# Side-chain changes at a nanobody interface

The target is a dinitrogenase iron-molybdenum cofactor biosynthesis domain-containing protein from Bacteroidales.

Target sequence: MYRIAIASSNGENVDLHFAQAASFLIYEITKDGVDFIDDRPVVLPEKEHVHNEENMDAVIELLNDCVAVFVLKIGMRSSRQLYARGLKSFEVSYPLHHIFRTLVDNLQRGKIKVL

Starting nanobody, numbered sequentially along the chain: QVQLVESGGGPVEAGGSLRLSCAASGRIPDEVLFAWFRQAPGKEREFLSVLSWDGVFKSIADSVKGRFTMSRDPAKITVYLQMNGLKPEDTAVYYCAAVYSKRYKFYNGEDGYKDWGQGTQVTVSS

The predicted pose of the binder on its target:
């Protein structure tokens, strides 16, 4: 089993840019299905509501139990910083249902990595 | 709209088990969420468990985790709540609810559900 983070405003579709996500939805993926873990707000200093290089450590720590993050868009520098810390990023606009079905099916087929 | 009929409630001694059934009507899309709630006298309705019709999304409230299990039977168009280790505090009317939703957030609030059964009484004696 593993955990993923999703940038979604409503829990239906991936619809938020990584830098503009005020929170991430966390799901646990097993062969038996998907469970919602929590909604983790990004705490940024001052009134800044977007991520930048100085704030990347906070986001990485927030998602330290996740193996992947699903976002609408992410900059190349941010994607490289996540990857260096063991967090793979995916740019998608899929419904969460399709992501969940794919990931559970992959685990049932013996594929233990995300995608 | 989904029509729902609960059954399987009744009196049971503490430590006992019951299985509640919720029979649904018609063709059920994969995205329909089924949930169990309960309401004890004088209390607000409490979320217990949710299961999507295709079985991919599932969750259970911490208060009943390890004792209650939700499942489904596609052939009978029925969802179940298996309740083990029943306590007097589990005495309540148990409700089945459903909603067509592709959302996998806010599923634990009763306001998110459109279709409700009539309820089935569970009474756990000490």
């Amino acid at each position: 089993m593993y955990r993923i983070a999703i940038a979604s405003s409503n829990g239906e579709n991936v619809d938020l840019h990584f830098a503009q996500a005020a929170s991430f939805l966390i799901y646990e993926i097993t062969k038996d299905g998907v469970d919602f873990i929590d909604d983790r707000p990004v705490v940024l200093p001052e009134k800044e509501h977007v991520h930048n290089e100085e704030n990347m450590d906070a986001v990485i720590e927030l998602l330290n139990d996740c193996v992947a993050v699903f976002v609408l868009k992410i900059g190349m520098r941010s994607s490289r910083q996540l990857y260096a810390r063991g967090l793979k990023s995916f740019e998608v606009s899929y419904p969460l249902h399709h992501i969940f079905r794919t990931l559970v099916d992959n685990l049932q087929r013996g594929k233990i990595k995300v995608l | 709209q989904v029509q729902l009929v609960e059954s399987g409630g009744g009196p049971v001694e503490a430590g006992g088990s019951l299985r509640l059934s919720c029979a649904a009507s018609g063709r059920i899309p994969d995205e329909v969420l089924f949930a169990w709630f309960r309401q004890a006298p004088g209390k607000e309705r409490e979320f217990l468990s949710v299961l999507s019709w295709d079985g991919v999304f599932k969750s259970i409230a911490d208060s009943v985790k390890g004792r209650f299990t939700m499942s489904r039977d596609p052939a009978k168009i029925t969802v179940y709540l298996q309740m083990n280790g029943l306590k007097p505090e589990d005495t309540a009317v148990y409700y089945c609810a459903a909603v067509y939703s592709k959302r996998y957030k806010f599923y634990n609030g009763e306001d998110g559900y459109k279709d409700w059964g009539q309820g089935t009484q569970v009474t756990v004696s000490s």

All structures and outcomes here are computed predictions, and none has been checked by experiment.

## CDR3 and CDR2 along a target strand

The first variant changes binder tyrosine 107 to serine, and the predicted verdict is strongly destabilizing for binding. In the starting design, this CDR3 tyrosine rests against the target's Phe36, whereas serine finds no lasting contact. It is probably too small and polar to replace a ring against an aromatic surface, and Tyr107 stays.

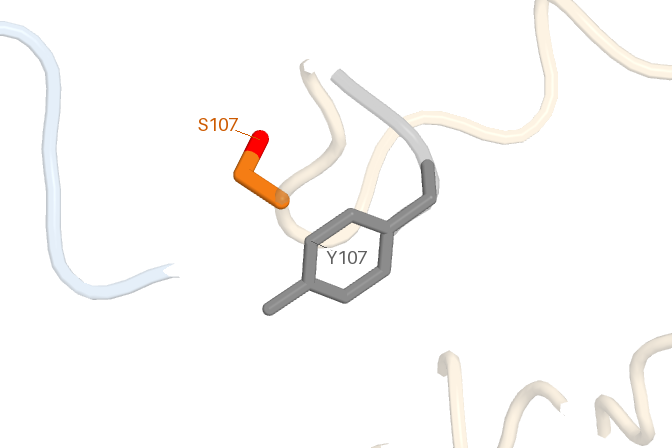
Tyrosine 107 to serine, with the old binder laid onto the new pose; close-ups show the old side chain in gray, the new one in orange and any target residues in blue. Dashes in these pictures mark polar contacts in a single prediction; the discussion ignores those that don't recur across predictions.

Changing binder lysine 58 to phenylalanine reduces predicted target engagement relative to the starting design. This CDR2 position keeps its backbone hydrogen bond with target Val34, but trades a hydrogen bond to the backbone of target Asp32 for packing against Gly33. Binder Phe106 also gains contact with target Asn10. The added packing apparently does not repay the lost polar contact, so lysine is retained.

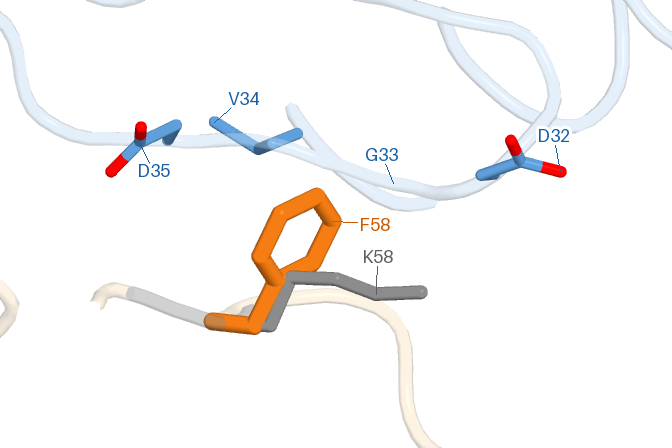
Lysine 58 to phenylalanine, beside target Asp32, Gly33, Val34 and Asp35.

The variant taking binder tyrosine 107 to threonine is expected to bind more weakly than the starting design. Like serine, threonine fails to hold the contact with target Phe36. A salt bridge appears between binder Arg103 and target Glu12 but seems insufficient to compensate, and the change is dropped.

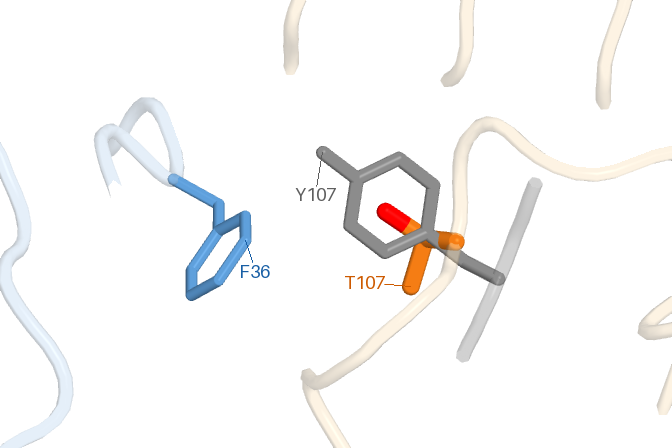
Tyrosine 107 to threonine, beside target Phe36.

## CDR3 at the target's Asn10 loop

For binder arginine 103 to serine, the computed verdict is strongly stabilizing for binding. The long arginine only grazes target Asn10, Gly11 and Glu12, while serine forms a hydrogen bond to the Asn10 backbone. Binder Phe106 settles against Asn10 too. A short polar side chain plausibly suits this loop because it can reach the backbone without crowding it. This variant becomes the best design so far.

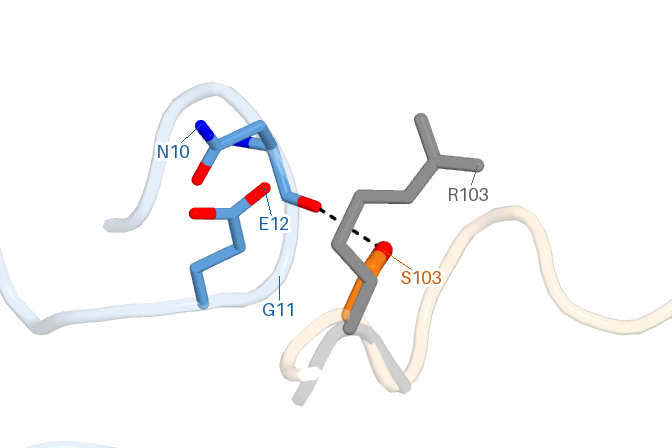
Arginine 103 to serine, beside target Asn10, Gly11 and Glu12.

Changing binder serine 103 to isoleucine and phenylalanine 106 to proline sharply reduces modelled engagement relative to the best design so far. Both original residues contact target Asn10, but the variant cannot be placed reliably on the target, so its contacts offer no explanation. Neither change can be blamed alone, and neither is kept.

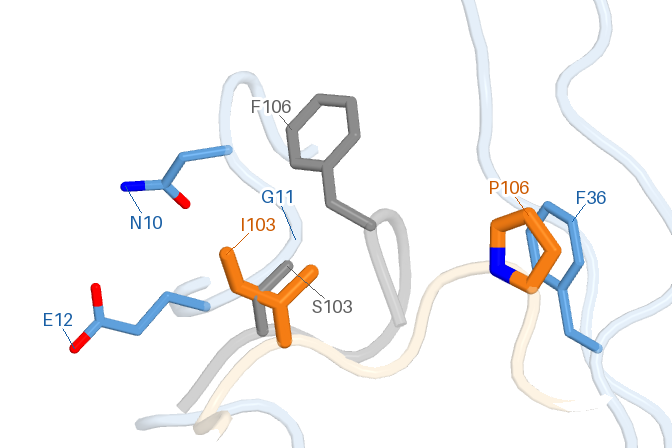
Serine 103 to isoleucine and phenylalanine 106 to proline, with target Asn10, Gly11, Glu12 and Phe36.

With just serine 103 changed to leucine, the binder is predicted to bind far more weakly. Leucine loses the hydrogen bond to target Asn10 and merely brushes Gly11 and Glu12, although binder Tyr104 gains a hydrogen bond to target His97. Hydrophobic bulk appears to be a poor substitute for a well-placed hydroxyl, and Ser103 stays.

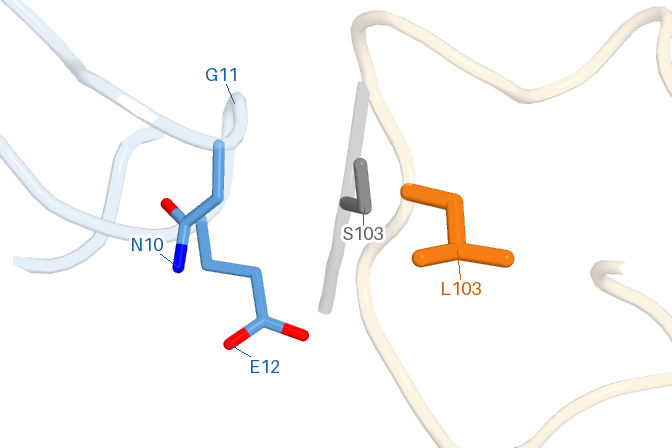
Serine 103 to leucine, beside target Asn10, Gly11 and Glu12.

## The target's aromatic patch and neighboring loop

Binder phenylalanine 57 to tryptophan is computed to be strongly destabilizing for binding. In CDR2, Phe57 lies against target Tyr27, Val34, Asp35, Phe36 and Phe100, spanning strands and a helix. Tryptophan retains only Val34 and Phe100. Binder Ser59 also loses its hydrogen bond to target Asp35, though binder Lys105 gains one to the backbone of target Ser9. The larger ring probably fits this patch poorly, and it is discarded.

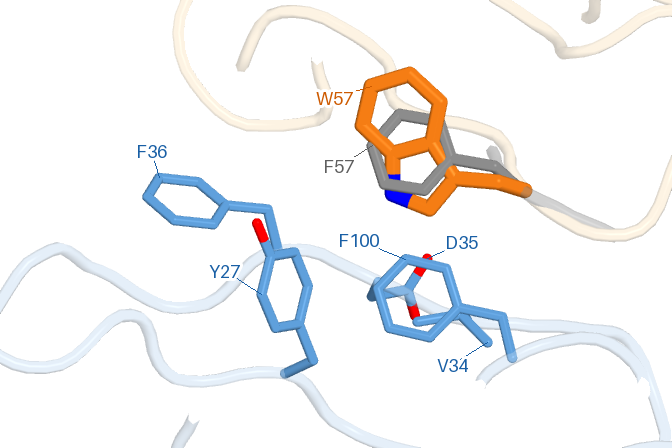
Phenylalanine 57 to tryptophan, among target Tyr27, Val34, Asp35, Phe36 and Phe100.

Changing binder phenylalanine 57 to valine greatly reduces predicted engagement. No dependable bound arrangement emerges, so the new contacts are unknown. Valine may simply be too short to span the patch that phenylalanine covers. Together with tryptophan, it suggests that shape matters here beyond hydrophobicity, and Phe57 remains.

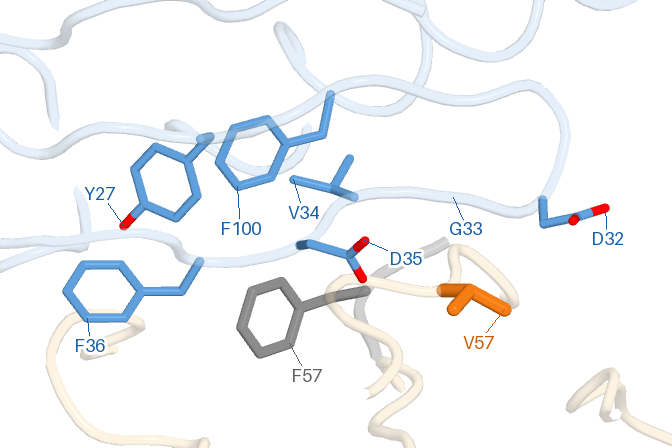
Phenylalanine 57 to valine, with target residues including Tyr27, Val34, Phe36 and Phe100.

The variant combining binder serine 103 to alanine with phenylalanine 106 to proline is expected to bind much more weakly. Alanine has no hydroxyl for the bond to target Asn10 and only skims the loop. Position 106 shifts its contact from target Asn10 to Phe36, and binder Phe57 loses target Phe100. Proline may reshape CDR3, but its effect cannot be separated from that of alanine. Both changes are dropped.

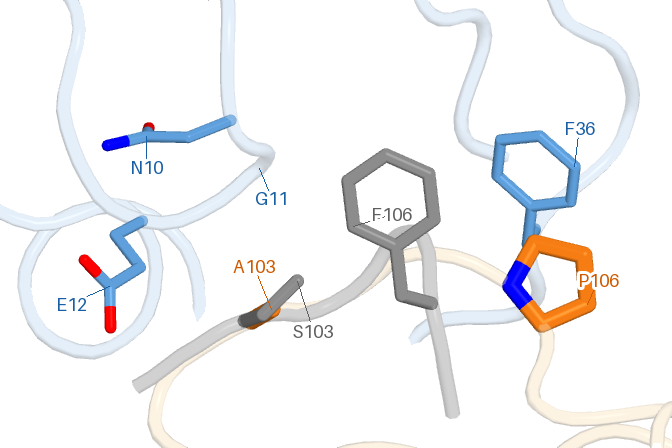
Serine 103 to alanine and phenylalanine 106 to proline, with target Asn10, Gly11, Glu12 and Phe36.

## Around the target's His97 and Arg101

For binder aspartate 30 to glutamate together with serine 59 to aspartate, the predicted verdict is destabilizing for binding. In the best design so far, Asp30 in CDR1 hardly reaches target His97 and Arg101, whereas the longer glutamate forms a salt bridge with Arg101. Asp59, however, loses serine's hydrogen bond to target Asp35, perhaps because the two acids repel. Binder Lys58 swaps its bond to target Asp32 for a salt bridge with Asp35, and binder Val56 loses target Arg101. New salt bridges do not guarantee a net gain, and the pair is set aside.

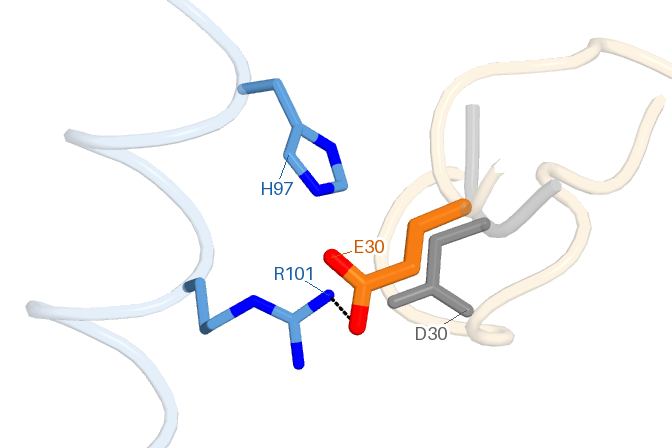
Aspartate 30 to glutamate, beside target His97 and Arg101.

Changing binder aspartate 54 to threonine and phenylalanine 106 to tyrosine lowers modelled engagement. Asp54 in CDR2 makes a hydrogen bond to target His97 and a salt bridge with Arg101, and neutral threonine keeps neither. Binder Val56 also loses its contact with that arginine, while Tyr106 meets target Asn10 as phenylalanine does. The missing charge is the likelier cause, though no variant isolates it. Neither change is carried forward.

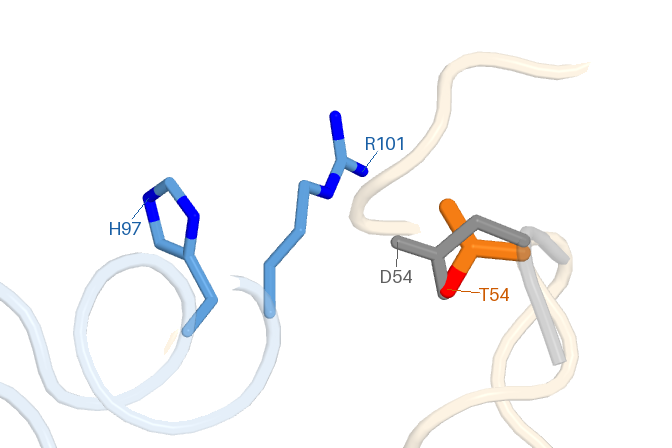
Aspartate 54 to threonine, beside target His97 and Arg101.

With tyrosine 104 changed to aspartate, the binder is predicted to bind far more weakly. This CDR3 tyrosine nestles against target Tyr27, Leu96, His97 and Phe100, while its backbone forms hydrogen bonds with target Gly11 and Tyr27. Aspartate loses all of this and only grazes target Asn10. Binder Phe106 also leaves Asn10, although binder Val56 gains target His97. A short, charged side chain seems ill suited to this largely hydrophobic surface, so Tyr104 stays.

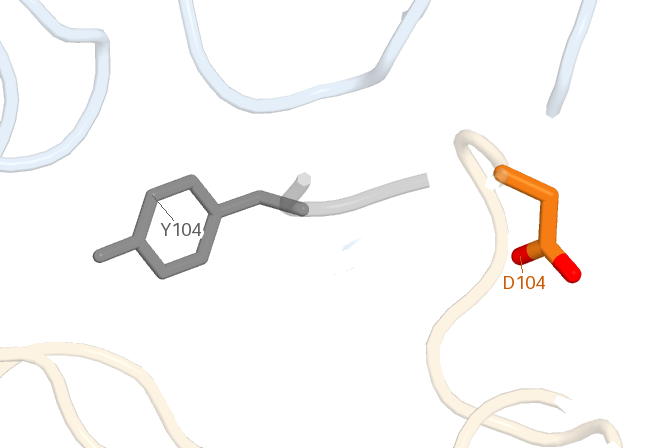
Tyrosine 104 to aspartate, with the old binder laid onto the new pose.

Binder glutamate 31 to aspartate, paired with tyrosine 107 to phenylalanine, is computed to be stabilizing for binding. Position 31 in CDR1 still rests on target His97, and position 107 on target Phe36, so that ring contact does not need tyrosine's hydroxyl. New hydrogen bonds appear elsewhere, from binder Ser101 to target Glu12 and from binder Lys105 to the backbone of target Ser9. A subtle repositioning may explain the gain, but neither change can take sole credit. The variant becomes the best design so far.

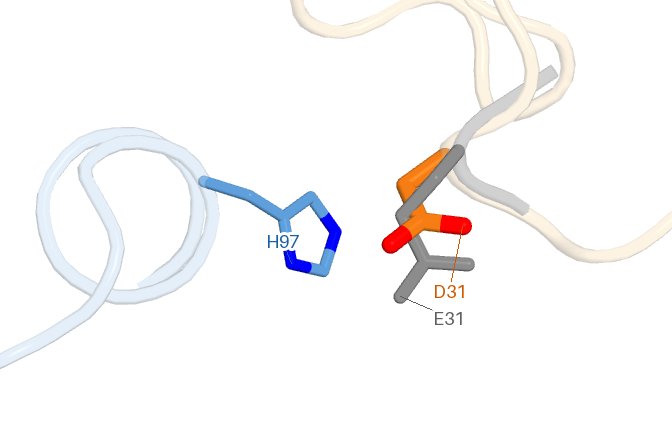
Glutamate 31 to aspartate, beside target His97.

## CDR3 at the edge of the interface

Changing binder lysine 102 to proline improves predicted engagement relative to the best design so far. Both residues make only glancing contact with target Gly11 and Glu12, and binder Ser101 loses its hydrogen bond to Glu12, so the contacts do not explain the gain. Proline restricts the backbone and might hold CDR3 nearer its bound shape. The change is carried forward.

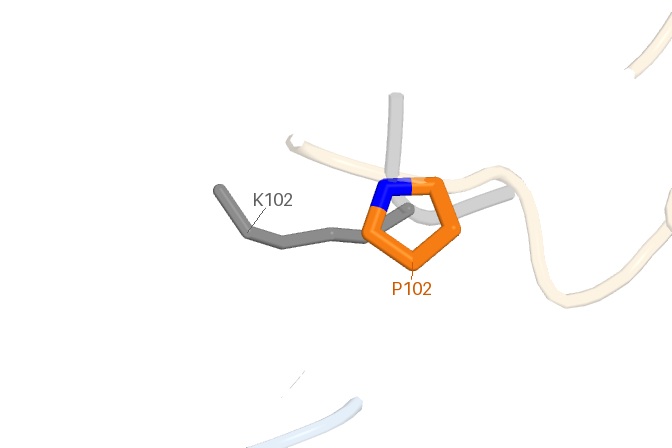
Lysine 102 to proline in the binder.

## CDR2 between strand and helix

All told, the variant changing binder valine 56 to phenylalanine and phenylalanine 57 to isoleucine is expected to bind much more weakly. Val56 pairs its backbone with target Val34 and touches Phe100 and Arg101, whereas Phe56 lies against target Arg101, Val104 and Asp105. Ile57 contacts target His97 and Phe100 but gives up Tyr27, Val34 and Phe36. CDR2 appears to slide off the strand toward the helix, a loss that a new hydrogen bond from binder Tyr104 to target His97 does not seem to offset. Both changes are rejected.

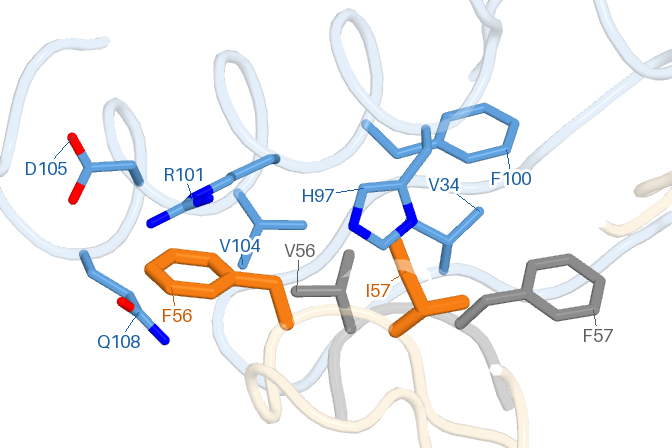
Valine 56 to phenylalanine and phenylalanine 57 to isoleucine, with target residues including Val34, His97, Phe100, Arg101 and Val104.

## The whole interface

The best design overall carries glutamate 31 to aspartate, lysine 102 to proline, arginine 103 to serine and tyrosine 107 to phenylalanine. Its interface is modelled with confidence, and it is predicted to bind far better than the starting design.

Final sequence: QVQLVESGGGPVEAGGSLRLSCAASGRIPDDVLFAWFRQAPGKEREFLSVLSWDGVFKSIADSVKGRFTMSRDPAKITVYLQMNGLKPEDTAVYYCAAVYSPSYKFFNGEDGYKDWGQGTQVTVSS

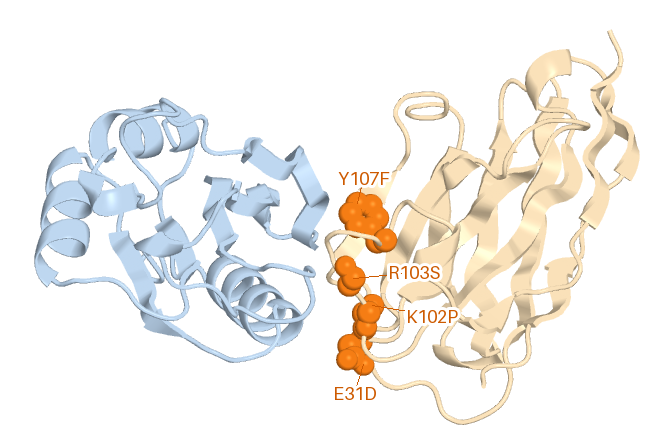
The final complex, with the target in pale blue, the binder in pale orange and side chains that differ from the start as orange spheres.

The predictions favor a binder built around aromatic side chains: Phe57 and Tyr104 against the target's Tyr27 and Phe100, and a ring at 107 against target Phe36. Around these, they favor a small hydrogen-bonding serine at 103 for the target's Asn10 loop, and backbone pairing of binder Val56 and Lys58 with target Val34. The preferred design also keeps an acid at 54 for target His97 and Arg101, a neutral hydroxyl at 59 for target Asp35, and Lys105 opposite target Asp39. Proline is favored at 102 despite making little contact.

The predictions argue against small polar residues at 107, tryptophan or valine at 57, phenylalanine at 58, bulky residues at 103 and aspartate at 104. Threonine at 54, phenylalanine at 56, aspartate at 59 and proline at 106 also look unfavorable, though each appears only alongside another change.